The target is a DUF3768 domain-containing protein from the Rhizobium/Agrobacterium group.

Target sequence: MIDEERTRRIRDLNDELRINGRSLNGSMVAMGQLGQEDREKIIRVYRAAAAFDEWPEGDDPYREHDFGKFDVDGESFIFKIDYYSLDEMHGSEHPEDQNTTIRVMTLMYAEDY

Starting minibinder sequence: NEKYRRVAESIVEKQEEIPFEELKRRAGGTEEEAKAVLKILKRDPGIIVTAYDGVITVIRVPQ

Backbone model:
Amino acid sequence: MIDEERTRRIRDLNDELRINGRSLNGSMVAMGQLGQEDREKIIRVYRAAAAFDEWPEGDDPYREHDFGKFDVDGESFIFKIDYYSLDEMHGSEHPEDQNTTIRVMTLMYAEDY
Amino acid sequence: NEKYRRVAESIVEKQEEIPFEELKRRAGGTEEEAKAVLKILKRDPGIIVTAYDGVITVIRVPQ
């Protein structure tokens, strides 16, 4: 498989989780100080992450769309997506394969990263 | 297991904030059973889970 094709597959799976909240073996968590906020705040942060489209051109270290930093009402947050094997003890060897990868998106204040 | 699924569904439907000790009790009394319920909760589409000060919060993102 071409590395570029694998990256695109990973990106599409990551985008589906972030934008639509859907993934075969995926989950979304709010951590750090954000985990203490009320429901409405956490939902606003998620919707901003879902709307994020500020991807750099060229040699982008986040070509998989696995990390982004964004502002909500003057506060800075991040999303990041991590990949685990189904046993949850190791990183996934094949993040492009949703059947063997647990995909976790974490939302948090940027200062907690 | 069907028991854990029913517990998870109840928490999501009521959109509860639940102390981890109560989650444990409802799951069957052990930490392992509570973790099994949490695993189901975390994988439900459109669900955000958070934990703070021994309390689990489950949030369903509106459509």

All structures and binding effects here are predicted by computation, and none has been measured in a laboratory.

## Design 1

Should I prioritize I59Q with P62W when choosing which binders to make?

Result: No, predicted binding falls sharply. In the starting binder, Ile59 on the second strand rests against the target's helical Arg39, Ile42 and Ile43. The binder's Pro62 also meets target Ile43, and its backbone hydrogen-bonds to target Arg47. The variant cannot be placed reliably. A polar glutamine may suit this greasy patch poorly, or tryptophan may be too bulky. The starting sequence remains the working design.

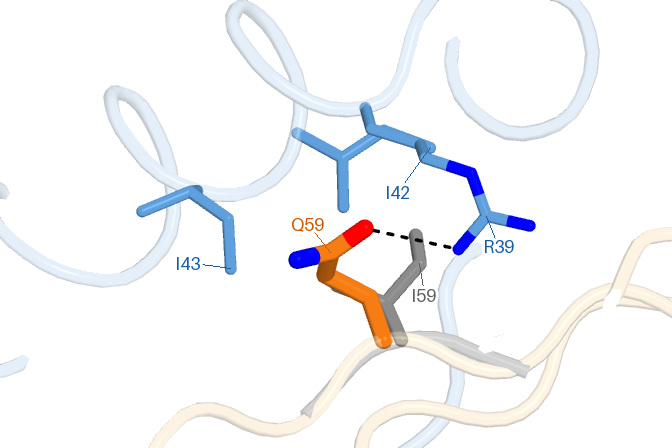
I59Q is shown with the old side chain in gray, the new one in orange, and target Arg39, Ile42 and Ile43 in blue. Only one of the repeated predictions is pictured each time, with dashes for its possible hydrogen bonds; the text goes by what most predictions agree on, which may be fewer bonds.

## Design 2

Is E17L with R43V likely to improve, impair or maintain binding?

Result: It likely impairs binding, and neither edit is kept. Arg43, in the binder's third helix, forms a salt bridge with target Glu88 and leans on target Ile102, whereas valine only grazes target Gly26. Leucine at binder loop position 17 loses glutamate's faint contact with target Arg39, although binder Gln15 gains a hydrogen bond there. Either edit could cause the decline.

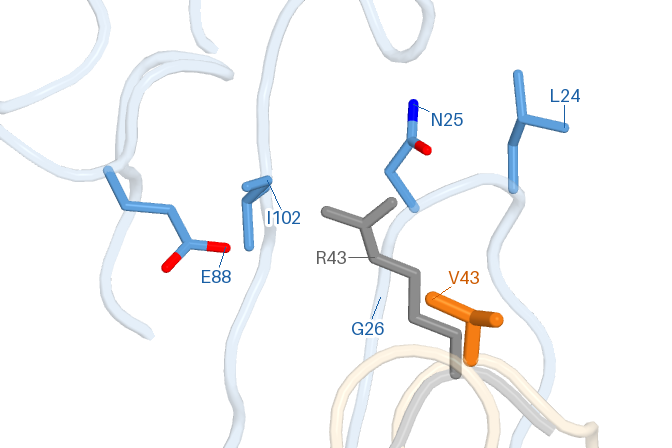
R43V is shown near target Gly26, Glu88 and Ile102.

## Design 3

What is the expected binding outcome of T30K, Y52K and R60P?

Result: Probably diminished binding, so the working design stands. On the binder's first strand, Lys52 keeps tyrosine's contact with target Gln36 and adds a hydrogen bond. Binder position 30 stays out of the interface, and position 60 still only brushes target Ile43. The binder's backbone gains a hydrogen bond to target Ser27 but loses the one to target Arg47. These mixed changes offer no clear explanation.

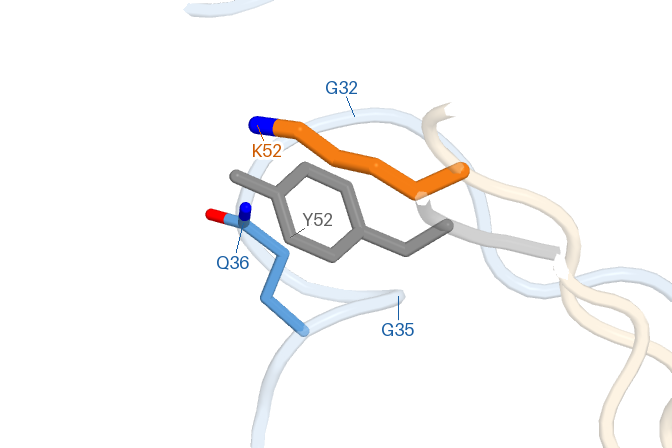
Y52K is shown with target Gly32, Gly35 and Gln36.

## Design 4

Could you tell me whether Q15N with R43G improves affinity for the target?

Result: Yes, predicted affinity improves, and both edits enter the working design. In a binder loop, Asn15 retains the backbone hydrogen bond to target Arg39 and now also nestles against it. Binder Gly43 gives up arginine's contacts with target Glu88 and Ile102, so that salt bridge appears dispensable. The closer fit of asparagine or glycine's flexibility at the helix end might help, but the two effects cannot be separated.

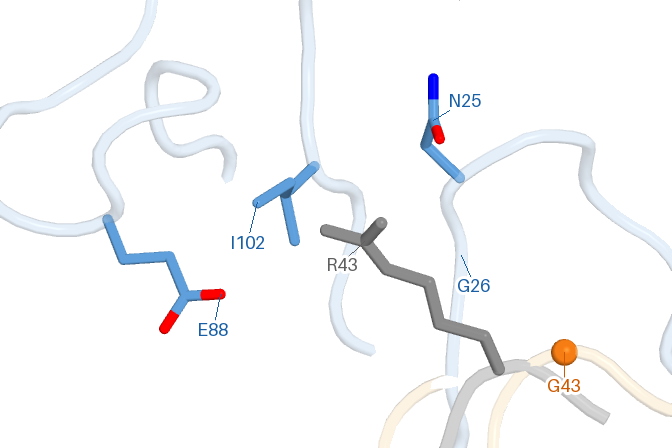
R43G is shown near target Asn25, Gly26, Glu88 and Ile102.

## Design 5

Does combining T50I, Y52K and V55E raise, lower or preserve binding?

Result: It lowers predicted binding greatly and is set aside. Thr50, on the binder's first strand, fits against target Ala30 and Gly35 and hydrogen-bonds to their backbones. Isoleucine lacks threonine's hydroxyl, which may be why no dependable complex emerges. However, binder Tyr52, which lies against target Gln36, and binder Val55, which has no lasting contact, change too.

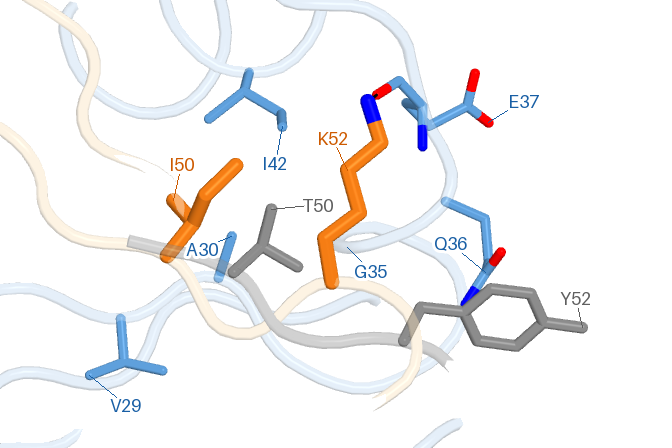
T50I and Y52K are shown with target Ala30, Gly35 and Gln36.

## Design 6

Should I prioritize a binder carrying A51E and Y52K?

Result: No, deprioritize it, because modelled binding falls steeply. On the binder's first strand, Glu51 gains a glancing contact with target Gln36, and Lys52 rests against that residue as tyrosine does. Farther along, binder Val49 loses its backbone pairing with target Met28, binder Ile48 leaves target Tyr46, and binder Lys42 leaves target Ser27. This suggests a shifted strand, for which new contacts at binder Pro45 do not compensate.

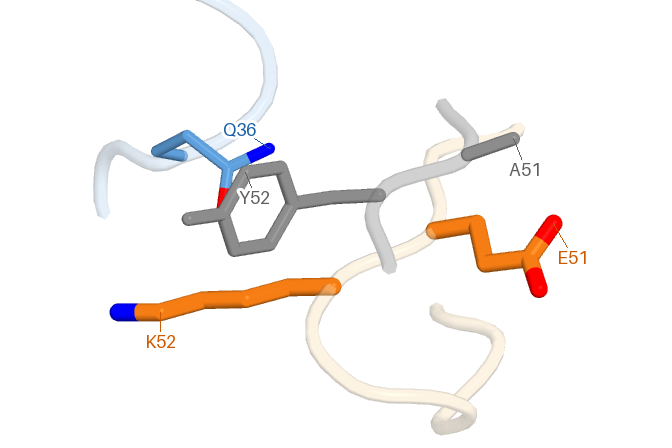
A51E and Y52K are shown beside target Gln36.

## Design 7

Would you estimate that N15Q, I47V and T50N improve, impair or maintain binding?

Result: They likely impair it severely and are not kept. The binding geometry becomes uncertain. N15Q restores the binder's original glutamine, and I47V trims a strand residue that only skims target Met28. Asparagine at binder position 50 is still polar, but its longer amide may not reproduce threonine's bonds to the target backbone.

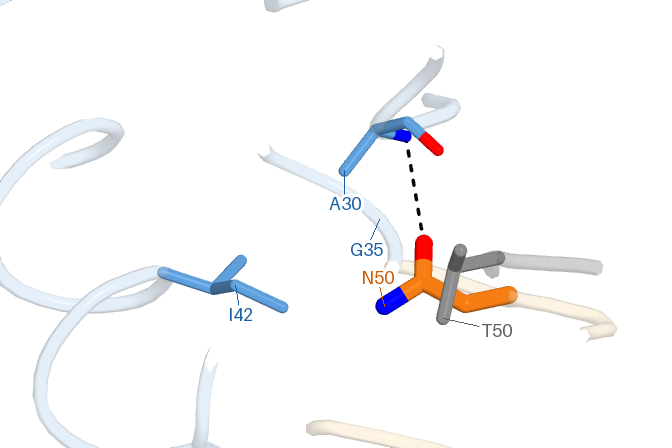
T50N is shown with target Ala30, Gly35 and Ile42.

## Design 8

What binding outcome is expected from G46I, T50S and V61M?

Result: Probably much weaker binding, leaving the working design unchanged. No trustworthy arrangement is found, and each edit has a plausible cost. Binder Gly46 pairs its backbone with target Gly21, in a loop that may not accommodate isoleucine. Serine keeps the hydroxyl of binder Thr50 but lacks its methyl group. Methionine lengthens binder Val61, which sits against target Ile43 and Tyr46.

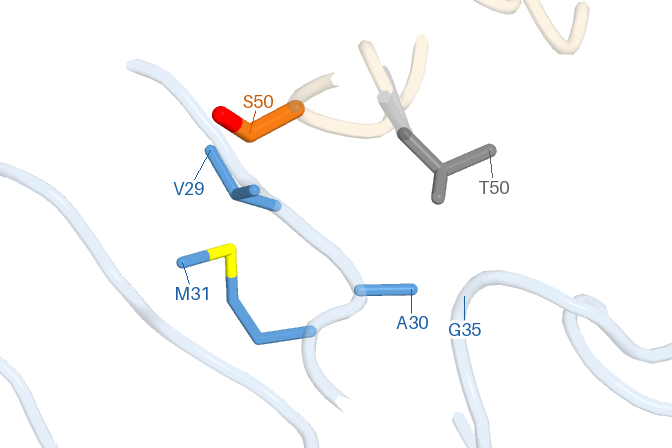
T50S is shown with target Val29, Ala30, Met31 and Gly35.

## Design 9

Can you tell me whether N15D, T50V and I59Y improve affinity?

Result: No, computed affinity drops sharply, and the edits are discarded. The model cannot settle on a complex. Valine mimics the shape of binder Thr50 without its hydroxyl, while tyrosine may crowd the target helix where binder Ile59 fits. Aspartate at binder position 15 could attract target Arg39, but any such benefit fails to rescue the combination.

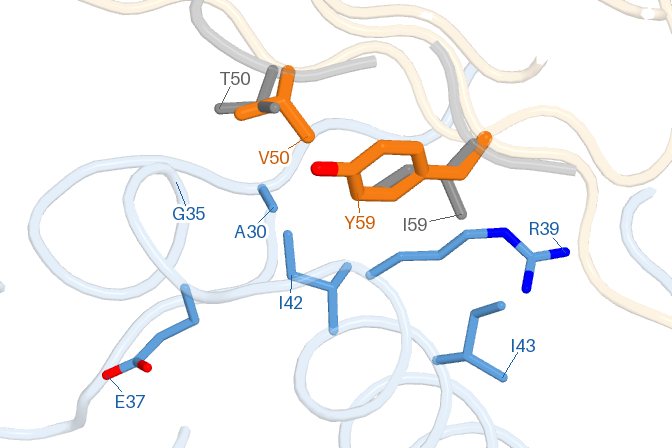
I59Y and T50V are shown with target Ala30, Gly35, Arg39, Ile42 and Ile43.

## Design 10

Do I11V, Y52K and R60P raise, lower or preserve binding?

Result: They lower predicted binding greatly, so the working design stays. Beforehand, Ile11 in the binder's first helix has no stable target contact, binder Tyr52 meets target Gln36, and binder Arg60 lightly touches target Arg39 and Ile43. These modest contacts do not explain why the variant has no reliable placement.

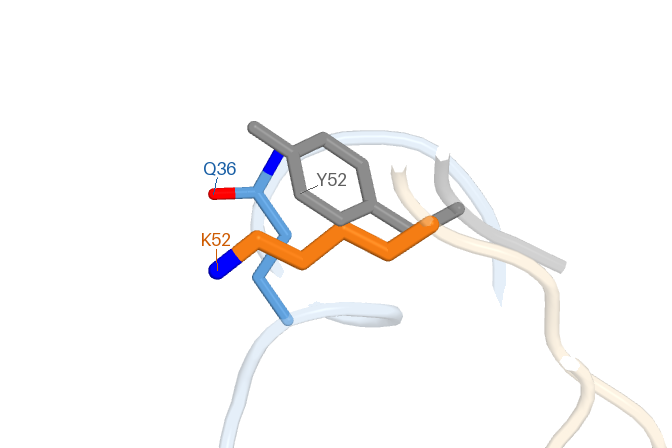
Y52K is shown beside target Gln36.

## Design 11

Should I prioritize the combination of D44F, A51E and Y52K?

Result: Yes, predicted binding rises, and all three edits join the working design. Binder Glu51 now hydrogen-bonds through its backbone to target Gln36, while binder Lys52 bonds to that residue's backbone. Binder Glu17 gains a salt bridge with target Arg39, although binder Pro62 loses its bond to target Arg47.

Only D44F separates this design from Design 6, so it makes the difference in this setting. Neither aspartate nor phenylalanine at this binder loop position holds a target contact, which suggests an indirect effect, perhaps on how the loop presents the first strand.

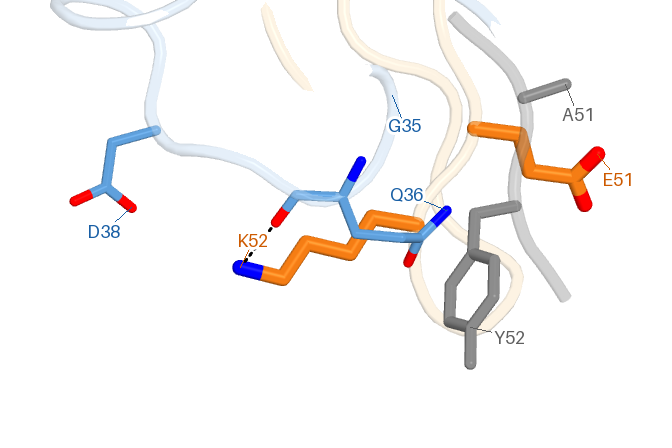
A51E and Y52K are shown with target Gly35, Gln36 and Asp38.

## Design 12

Are G43N, I48R and I59D likely to improve, impair or maintain binding?

Result: They likely impair it severely, and none is carried forward. Binder Ile48 lies among target Met28, Val29, Ala30, Ile42 and Tyr46, and binder Ile59 covers the adjoining helix surface. Burying charges in this largely nonpolar area is probably costly, consistent with the lack of a convincing complex. The part played by G43N, at a binder position that just grazes target Gly26, is unknown.

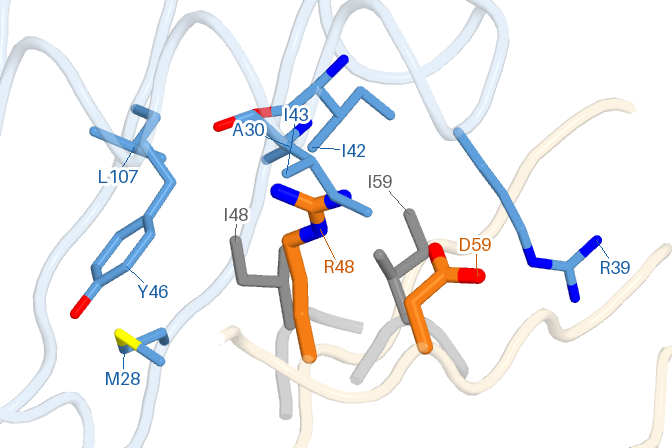
I48R and I59D are laid onto the earlier design's pose, near target Met28, Ala30, Arg39, Ile42, Ile43 and Tyr46.

## Design 13

What is the expected outcome of E17L, I48F and V61L?

Result: Probably greatly diminished binding, so the edits are dropped. The binder's position is left unresolved. Leucine cannot form the salt bridge between binder Glu17 and target Arg39. The other edits stay hydrophobic but enlarge the side chains facing target Met28 and Tyr46, so shape may matter here as well as greasiness.

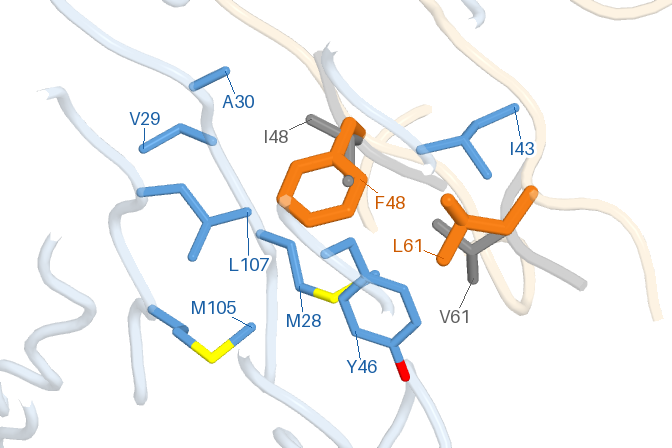
I48F and V61L are shown with target Met28, Val29, Ala30, Ile43 and Tyr46.

## Design 14

Would you tell me whether K42Q, I59D and V61I improve affinity?

Result: No, predicted affinity drops steeply, and the working design is retained. Before the edits, Lys42 in the binder's third helix contacts target Val29, and binder Val61 contacts target Met28 and Tyr46. Afterwards no credible fit is found. Aspartate in place of binder Ile59, facing target Ile42 and Ile43, is again a suspect, though it is not tested alone.

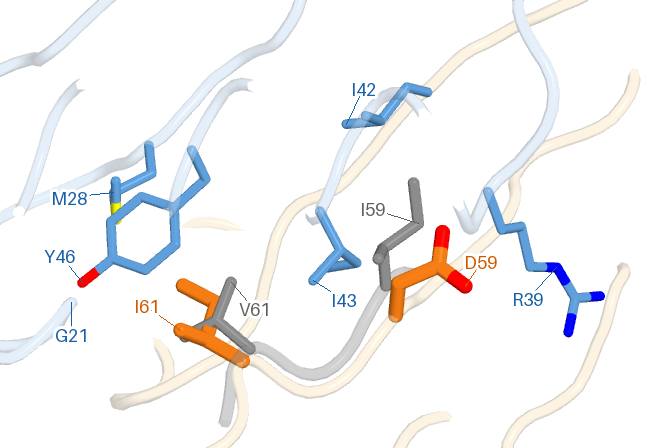
V61I and I59D are shown with target Met28, Arg39, Ile42, Ile43 and Tyr46.

## Design 15

Does E16K with V61L raise, lower or preserve binding?

Result: It lowers modelled binding and is not adopted. Binder Leu61 keeps valine's contact with target Tyr46 but loses target Met28. Binder Lys16, replacing a loop glutamate with no stable contact, brushes target Arg39, and binder Glu17 loses its salt bridge to that arginine. Charge repulsion or a poorer fit of leucine could be responsible.

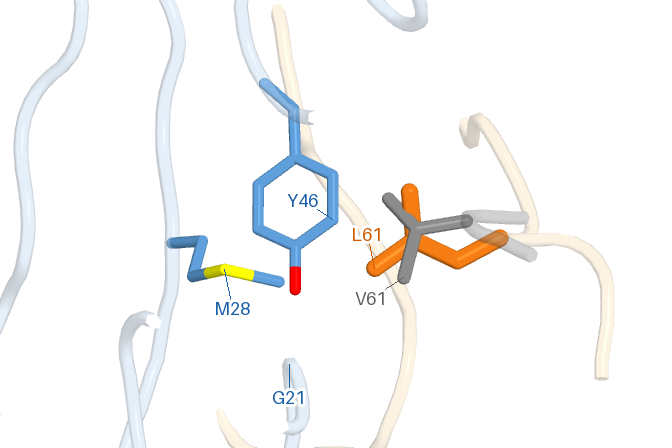
V61L is shown with target Gly21, Met28 and Tyr46.

## Design 16

Should I give priority to E16M, E17N and V58A?

Result: No particular reason, since predicted binding is about the same, and the working design stays. All three edits lie near target Arg39. Binder Asn17 trades the salt bridge for a hydrogen bond, Ala58 on the binder's second strand adds a backbone hydrogen bond, and binder Met16 makes slight contact. A few contacts elsewhere disappear. Neutral hydrogen bonds may be able to stand in for the charge pair.

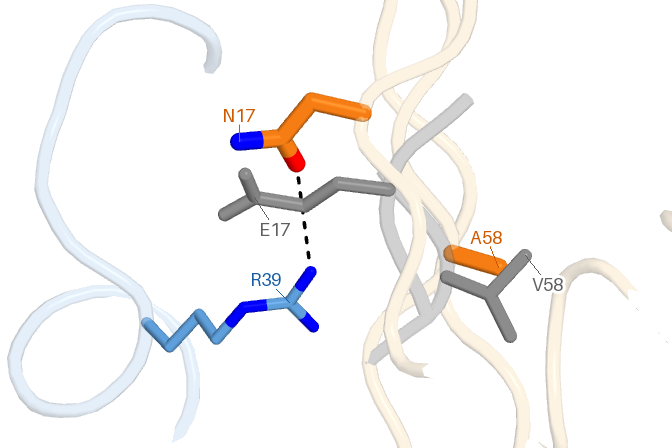
E17N and V58A are shown beside target Arg39.

## Design 17

Would you expect D53N, V55E and R60P to improve, impair or maintain binding?

Result: They likely improve it greatly, and all three are kept. Where binder Arg60 only skims target Ile43, proline makes a backbone hydrogen bond to target Arg39. Binder Asn53 still has only slight contact with target Gln36, and binder Glu55 has no lasting partner. Binder Val61 regains target Ile43, and the backbones of binder Gly43 and Pro62 bond to target Arg22 and Arg47, respectively. Some contacts go, including binder Glu17's salt bridge.

Proline may hold the strand's end in a useful shape. However, R60P also appears in Designs 3 and 10, and V55E in Design 5, all predicted losses, so the credit belongs to the combination.

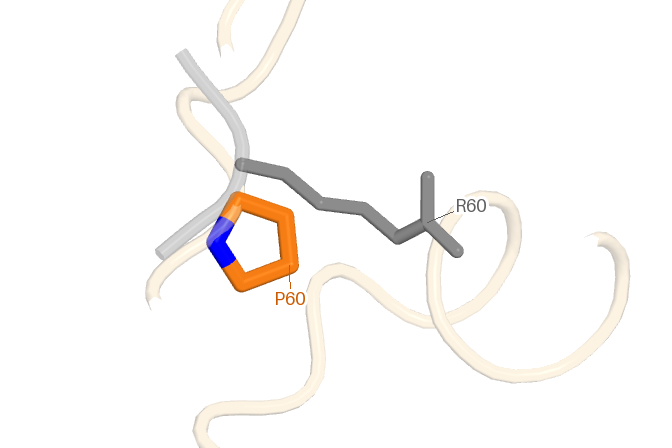
R60P is shown with no target residue close enough to be drawn.

## What the target favors

Design 17 is the best overall, with far better predicted binding than the start. It carries Q15N, R43G, D44F, A51E, Y52K, D53N, V55E and R60P.

Final sequence: NEKYRRVAESIVEKNEEIPFEELKRRAGGTEEEAKAVLKILKGFPGIIVTEKNGEITVIPVPQ

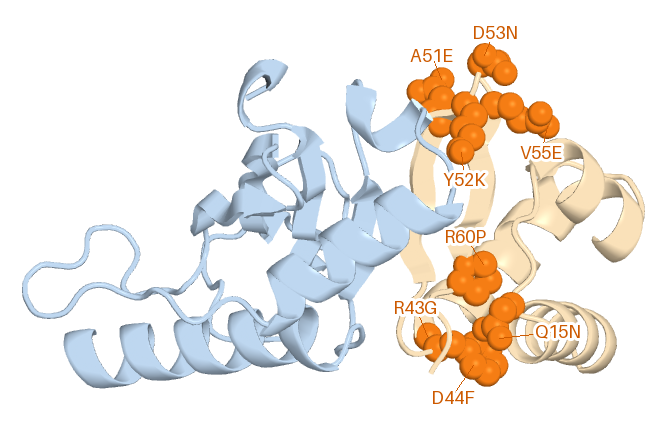
The final complex is shown with the target in pale blue, the binder in pale orange, and side chains that differ from the start as orange spheres.

The predictions favor a binder that pairs backbone to backbone with the target, through binder Val49 with target Met28 and Ala30, and binder Gly46 with target Gly21. They favor threonine at binder position 50, bonding to the backbones of target Ala30 and Gly35. Branched hydrophobic side chains, the binder's Ile48, Ile59 and Val61, cover the target's Met28, Val29, Ile42, Ile43 and Tyr46.

Around this core, the favored design makes backbone hydrogen bonds to target Arg22, Gln36, Arg39 and Arg47, while salt bridges appear optional. The binder's Glu51 and Lys52 are favored as a pair only alongside its Phe44.

The predictions argue against replacing binder Thr50, putting polar, charged or aromatic residues in place of binder Ile48 or Ile59, and enlarging binder Val61. Those edits always come with others, so these cautions rest on recurring patterns rather than isolated tests.